# Side-chain changes in a nanobody against a RimI-like acetylase

The target, an actinomycete RimI-like ribosomal protein S18 acetylase: MRTVHGLEALAVVDDLIALYADVFTGPPWNEGPEDVADFRRRLHEDAARPGFRAVLTADGFATGWPTELPLPDVQAYQEIVDHLGPERVVELLDGVFEVNELAVRASARRRGVGRRLLDEVVGDAPRAWLVTSRDAPDAVAFYRRAGWREIAPAPAYHGDLIVFRTAATQPA

The starting nanobody binder: EVQLVESGGGLVQTGDSLRLSCAASGSIISRYAMAWFRQAPGKQRELVARVSTDGTAEYADFAKVRFTISRDTAKQTVYLQMSSLRPEDTAVYYCAVKEDFLRYWGQGTQVTVSS

The predicted pose of the binder on its target:
Amino acid sequence: MRTVHGLEALAVVDDLIALYADVFTGPPWNEGPEDVADFRRRLHEDAARPGFRAVLTADGFATGWPTELPLPDVQAYQEIVDHLGPERVVELLDGVFEVNELAVRASARRRGVGRRLLDEVVGDAPRAWLVTSRDAPDAVAFYRRAGWREIAPAPAYHGDLIVFRTAATQPA
Amino acid sequence: EVQLVESGGGLVQTGDSLRLSCAASGSIISRYAMAWFRQAPGKQRELVARVSTDGTAEYADFAKVRFTISRDTAKQTVYLQMSSLRPEDTAVYYCAVKEDFLRYWGQGTQVTVSS
Repeated sequence: MRTVHGLEALAVVDDLIALYADVFTGPPWNEGPEDVADFRRRLHEDAARPGFRAVLTADGFATGWPTELPLPDVQAYQEIVDHLGPERVVELLDGVFEVNELAVRASARRRGVGRRLLDEVVGDAPRAWLVTSRDAPDAVAFYRRAGWREIAPAPAYHGDLIVFRTAATQPA
Repeated sequence: EVQLVESGGGLVQTGDSLRLSCAASGSIISRYAMAWFRQAPGKQRELVARVSTDGTAEYADFAKVRFTISRDTAKQTVYLQMSSLRPEDTAVYYCAVKEDFLRYWGQGTQVTVSS
């Protein structure tokens, strides 16, 4: 298991891209070449974020960084603001470690690789958060078994986004 | 907010044709690749077809000959033209887009093909 920090991640960018493509261009996601190119672009931007880290093995990877507010001006983060409401974004997410990507090759699933990647990318962060979808029940079950807590949406939110947050400080 | 609304499903007979529509909010179709997926009862959702922002289309093997994905950027609508329908095409058909790191789905439209 290898951890890279900040712009060091660019030295392993091709490995991260290969892992991303292997996981997400197949079923059930079936992403295309433009999605993989978009991940490359996002990875370059994310690697420049203060506190960014990536963890990888031959079988998967995870990325994350401490949250700076305001959240980026893109639709994915606007959905998170809609889910929580602006007050709870400040209360629950400011400075909290975001797990942004978590991917495990199909051939390596159910062997604890995902849990080890999740725990390592979170590291000694006191709290962490992530998002997934109600349409990904295996992911939802995985995060529940890892002890993450689902945060209830604002009453006006009717989308499929699920926000998970850790309940306890992770060991140093 | 991303909104996708499928329509055009229904009950048809083997051999029939059917066109599904997906109305998308804003200018999403111009900016992001769009896809049709389907899900039969008890099965995983599977890709049917995808169209890139440049109009290039890709198809699952079962769809290559019988189905055509297209788009109308002026109407912000994606279509799935289905021909030579068979009972095994019976499923809920979903339109989908990935924006940034999140994927969005419509509510789906039911297609039922009787023998």

The target site spans helices carrying Y20, F24, D35–R42 and Q75–D82, loops around W29 and D160, and strands bearing N100, E101, V131–S133 and L161. Numbering is sequential along each chain, with no antibody scheme.

All structures and binding outcomes here are computed predictions, not measurements. Each variant is built from and compared with the reference, the best design so far.

## R to H at position 50, F to L at position 101

Problem: What does this pair do to the complex's predicted strength?

Solution: It weakens it greatly, leaving no reliable pose. In the reference, binder R50 (CDR2) hydrogen-bonds to the backbone of target N30, and binder F101 (CDR3) rests against target A76 and Y77. Either loss could be responsible.

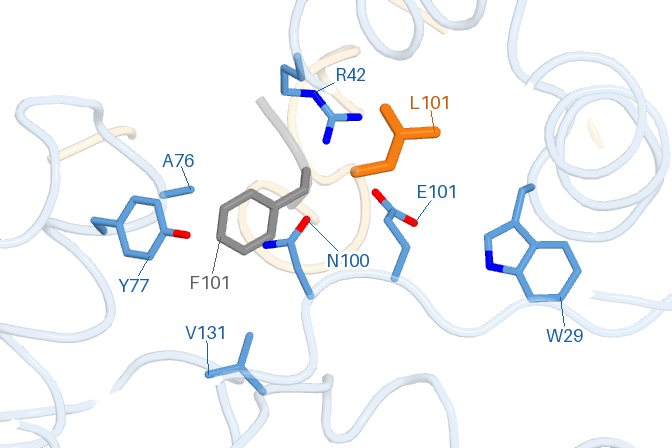
F to L at position 101, overlaid on the reference pose near target A76 and Y77, with old side chains gray, new orange and target residues blue. Dashes in these pictures mark polar contacts in a single prediction; the text counts only contacts that most of the models share.

## E to Y at position 99, D to G at position 100

Problem: Are these CDR3 changes a help, a hindrance or neither for predicted binding?

Solution: A help, and this variant becomes the reference. Binder Y99 covers target Q75 and A76, where glutamate touched only Q75, plausibly because a ring offers more surface. Binder G100 gives up packing against A76.

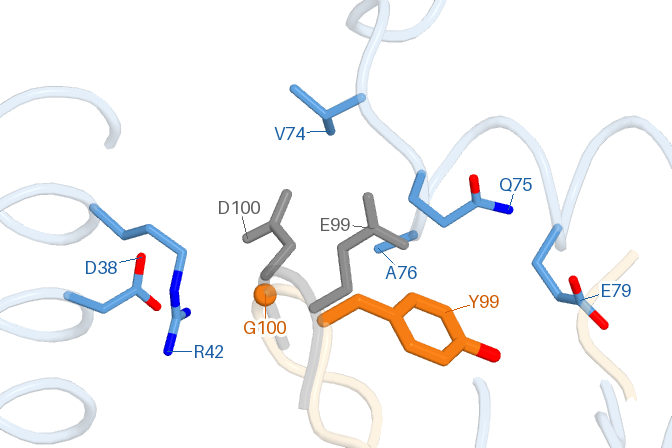
Y and G at positions 99 and 100, with target Q75 and A76.

## R to E at position 50, F to H at position 101, R to T at position 103

Problem: Do these changes cost any predicted binding?

Solution: Yes, a great deal, and the pose becomes uncertain. Besides replacing binder R50 and F101, they remove CDR3's R103, which hydrogen-bonds to target Y20, lies against F24 and W29, and salt-bridges E31. Threonine has neither the reach nor the charge, though its share is unresolved.

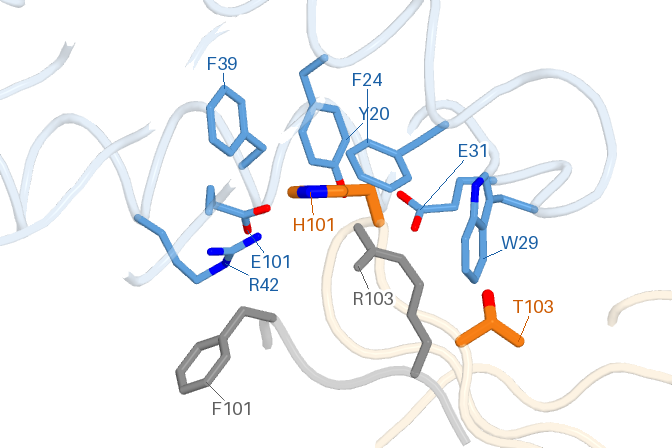
H and T at positions 101 and 103, overlaid on the reference pose near target W29 and E31.

## R to H at position 31

Problem: Is modelled binding tighter or looser after this CDR1 change?

Solution: Looser. Binder R31 hydrogen-bonds to target Q75, while histidine, probably too short, makes no lasting contact. Binder I28 also loses Q75.

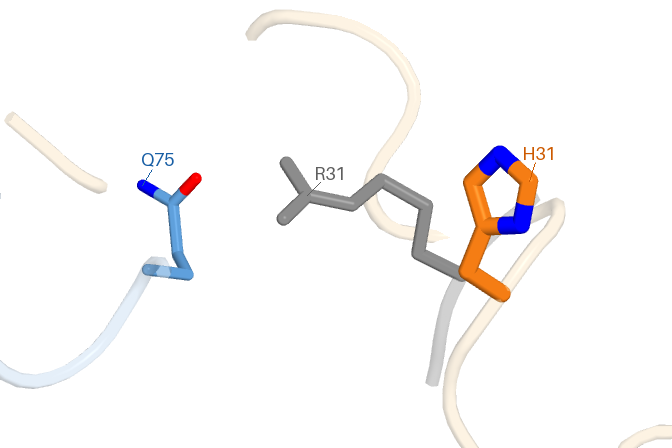
R to H at position 31, with target Q75.

## Y to L at position 32, Y to F at position 99

Problem: How would predicted binding shift with these two changes?

Solution: It would likely weaken sharply. In CDR1, binder L32 loses the tyrosine's packing against target Q75. Binder F99 still covers Q75 and A76, which points toward position 32, though the missing hydroxyl at 99 may also matter.

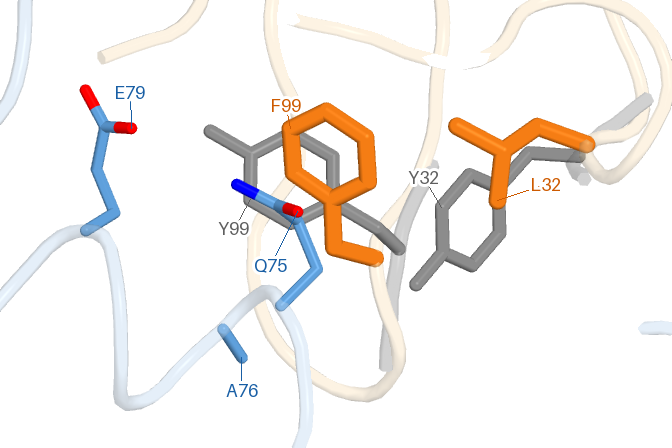
L and F at positions 32 and 99, with target Q75, A76 and E79.

## G to D at position 100

Problem: Would you keep or drop this CDR3 variant?

Solution: Keep it as the reference; predicted binding improves. Glycine only grazes target D38 and R42, whereas aspartate packs against V74 and A76 and hydrogen-bonds to the backbone of Q75 and A76. Its carboxylate probably suits exposed amides there. Binder Y99, now the only difference from the start, earns credit for the earlier gain.

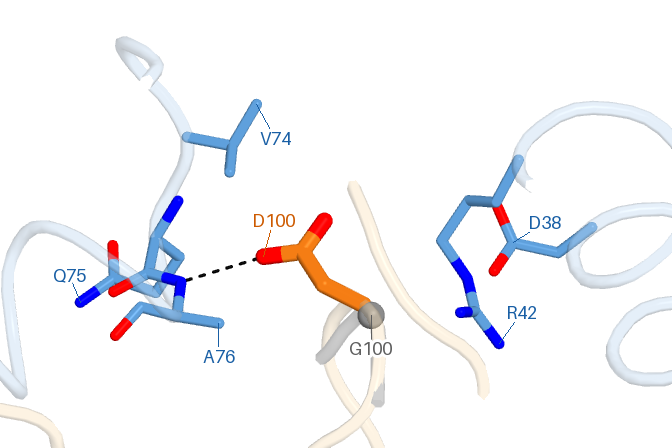
G to D at position 100, with target V74, Q75 and A76.

## Y to A at position 32

Problem: What does this CDR1 change do to the complex's computed strength?

Solution: It weakens it. Like leucine, alanine fails to hold target Q75, suggesting that the binder needs the ring's broad face here.

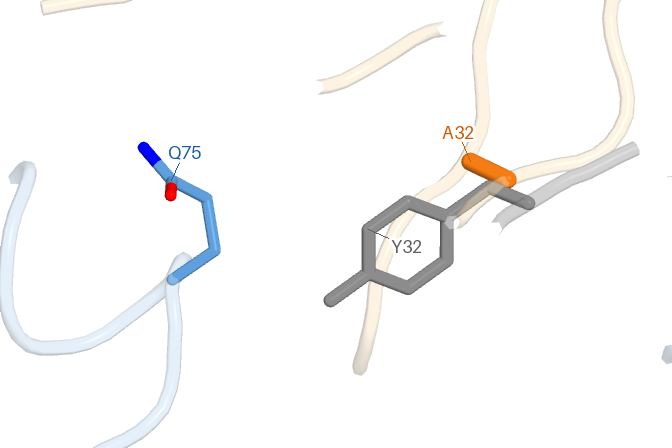
Y to A at position 32, with target Q75.

## T to L at position 53

Problem: What is your verdict on this CDR2 change: help, hindrance or neither?

Solution: Neither, by prediction, so the reference stays. Binder T53 only brushes target E34 and leucine makes no stable contact, so little seems at stake.

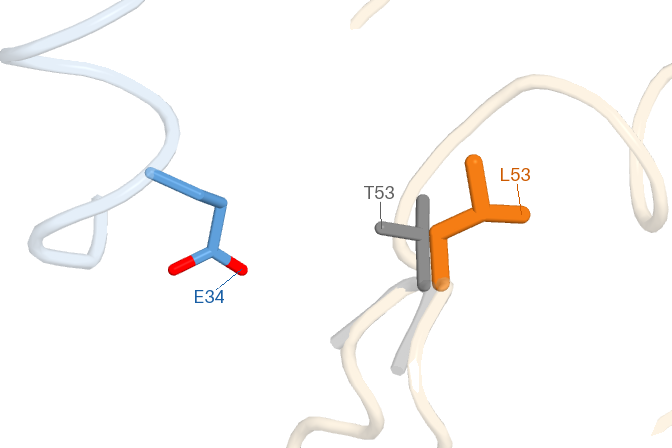
T to L at position 53, with target E34.

## R to D at position 103, Y to N at position 104

Problem: Does this CDR3 pair cost any expected binding?

Solution: Yes, heavily, and no dependable pose remains. Aspartate replaces the binder's salt bridge to target E31 with a potentially repelling charge. Binder Y104, which leans on target D160, goes too, so the blame cannot be divided.

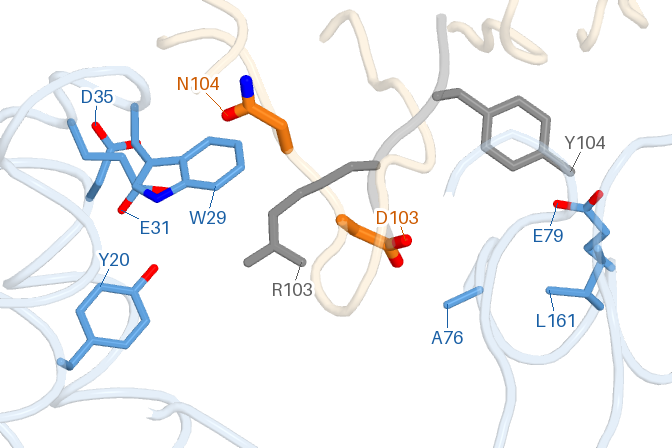
D and N at positions 103 and 104, with target W29, E31 and L161.

## R to Q at position 50

Problem: Tighter or looser predicted binding after this CDR2 change?

Solution: Much looser. Glutamine scarcely reaches target N30, losing arginine's hydrogen bond to its backbone. Losing binder R50 could therefore explain much of the earlier declines with histidine and glutamate.

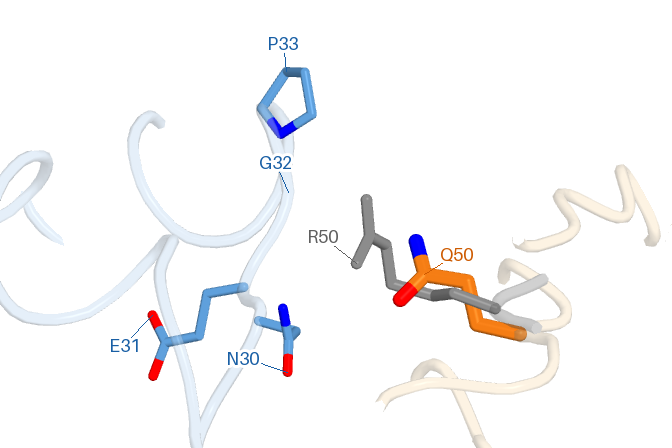
R to Q at position 50, with target N30 and E31.

## S to G at position 52, L to F at position 102, Y to G at position 104

Problem: How would modelled binding shift if the binder took on all three?

Solution: It would probably strengthen, making this the reference. Binder L102 touched target A76 and L161; phenylalanine spreads across T132, S133, D160 and L161. Binder G52 loses a faint contact with target E34, and G104 only skims D160. The binder's framework gains contacts with target E79, D135 and H158. The larger ring may drive the improvement, but no change is isolated.

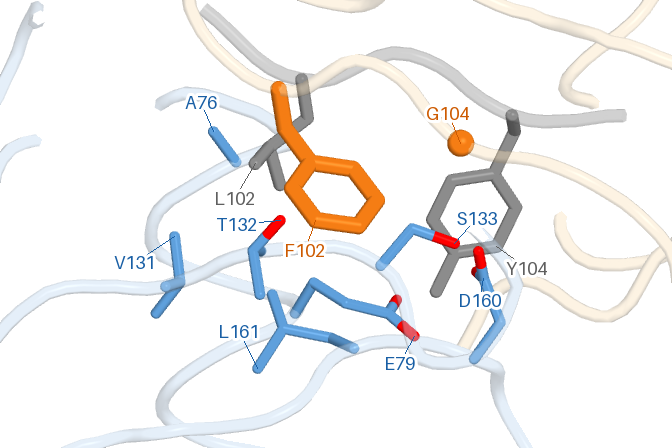
F and G at positions 102 and 104, with target T132, S133, D160 and L161.

## I to N at position 28

Problem: Keep this CDR1 variant or drop it?

Solution: Drop it; predicted binding suffers. Asparagine loses isoleucine's packing against target Q75, and binder R31 loses its hydrogen bond there. A new bond from binder S27 to Q75 apparently cannot compensate.

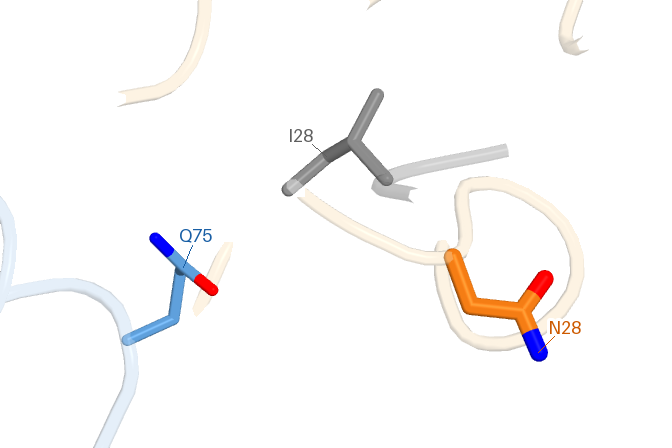
I to N at position 28, with target Q75.

## R to N at position 31, Y to D at position 99, D to S at position 100

Problem: What do these changes do to the complex's predicted strength?

Solution: They weaken it severely, and its arrangement is uncertain. All three original binder residues hold target Q75. Binder D99 also puts negative charge where tyrosine lay against target E79, a possible repulsion.

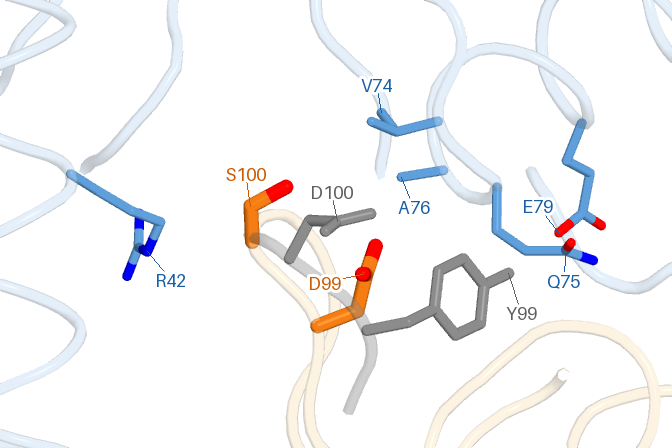
D and S at positions 99 and 100, with target Q75, A76 and E79.

## K to I at position 98, Y to K at position 99, F to L at position 102

Problem: Does this CDR3 trio help predicted binding, hinder it or neither?

Solution: It hinders it greatly, with no trustworthy pose. Binder K98 salt-bridges target D35 and D38, despite the like charge of nearby R42, and isoleucine cannot do so. Two packing rings vanish as well, obscuring the cause.

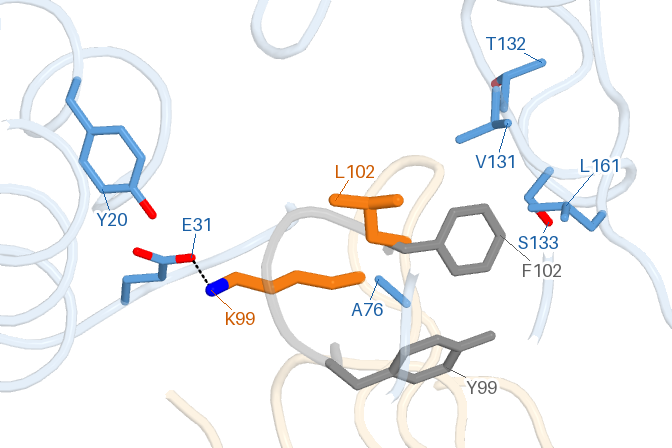
K and L at positions 99 and 102, with target A76, T132 and L161.

## R to Q at position 50, R to N at position 103

Problem: Is there a cost in computed binding from replacing these arginines?

Solution: Yes, a large one, and the pose is unresolved. Neutral asparagine cannot replace binder R103's salt bridges to target E31 and E101. However, glutamine at 50 is very damaging alone, so this says little about 103.

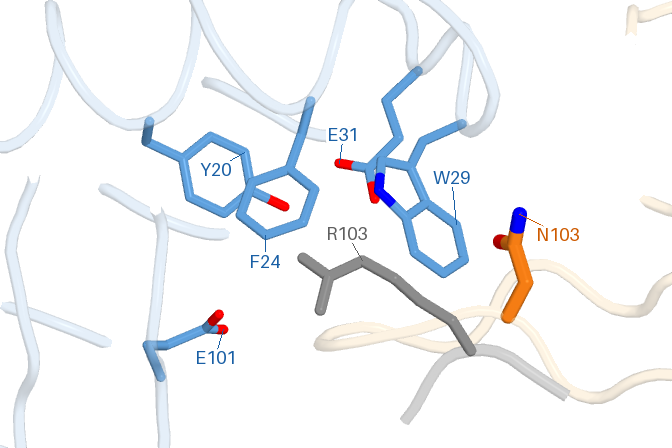
R to N at position 103, overlaid on the reference pose near target E31 and E101.

## F to M at position 101, F to N at position 102, G to P at position 104

Problem: Tighter or looser modelled binding after these CDR3 changes?

Solution: Far looser, with no convincing pose. The binder loses one ring against target A76, Y77 and N100, and another against T132, S133, D160 and L161. Proline may also constrain the loop.

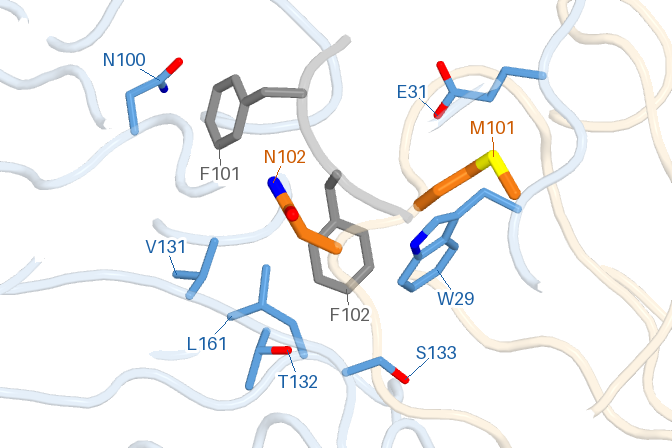
M and N at positions 101 and 102, overlaid on the reference pose near target N100, T132 and L161.

## D to L at position 100

Problem: How would predicted binding shift with this CDR3 change?

Solution: It would likely fall steeply, leaving the pose in doubt. Leucine cannot hydrogen-bond to the backbone of target Q75 and A76. Since glycine is tolerated better, greasy bulk here probably does additional harm.

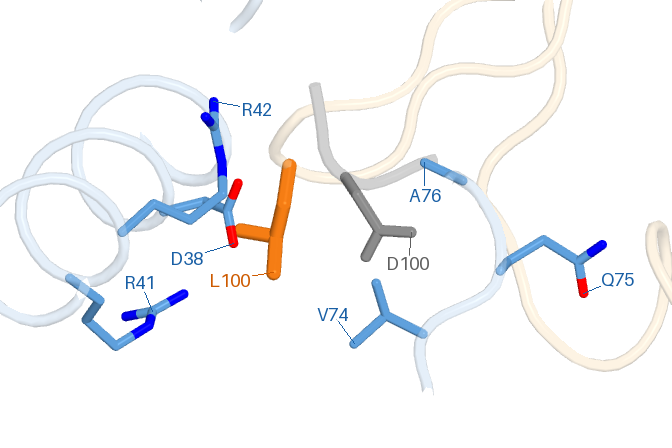
D to L at position 100, with target V74, Q75 and A76.

## I to P at position 28, Y to K at position 99, D to F at position 100

Problem: Would you keep or drop this variant?

Solution: Drop it; expected binding suffers badly and no pose is credible. All three changes replace binder contacts with target Q75. Phenylalanine may repeat leucine's problem at 100, but its effect is not separable.

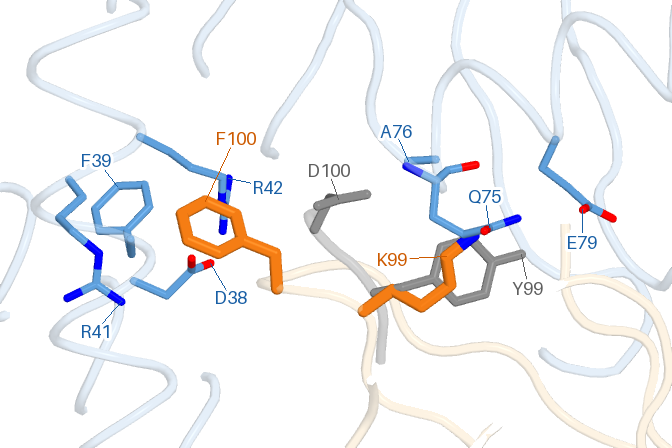
K and F at positions 99 and 100, with target Q75, A76 and E79.

## What the target wants from a binder

The best design carries S to G at position 52, E to Y at position 99, L to F at position 102 and Y to G at position 104. Its predicted binding far exceeds the start's, and its interface is confidently modelled.

Its sequence: EVQLVESGGGLVQTGDSLRLSCAASGSIISRYAMAWFRQAPGKQRELVARVGTDGTAEYADFAKVRFTISRDTAKQTVYLQMSSLRPEDTAVYYCAVKYDFFRGWGQGTQVTVSS

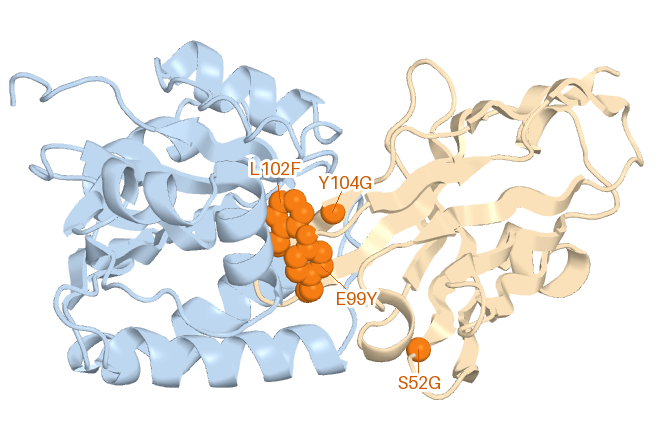
The final complex, target pale blue and binder pale orange, with changed side chains as orange spheres.

The predictions favor surrounding target Q75 and A76 with the binder's hydrophobic I28, hydrogen-bonding R31, aromatic Y32 and Y99, and a small carboxylate at 100. They also favor binder R50 reaching the backbone of target N30.

With evidence only from combined changes, they favor rings at binder positions 101 and 102, and positive K98 and R103 facing the target's acidic residues. Binder positions 52, 53 and 104 appear more forgiving. The predictions argue against shortening R31 or R50, removing the ring at 32, and placing hydrophobic bulk at 100.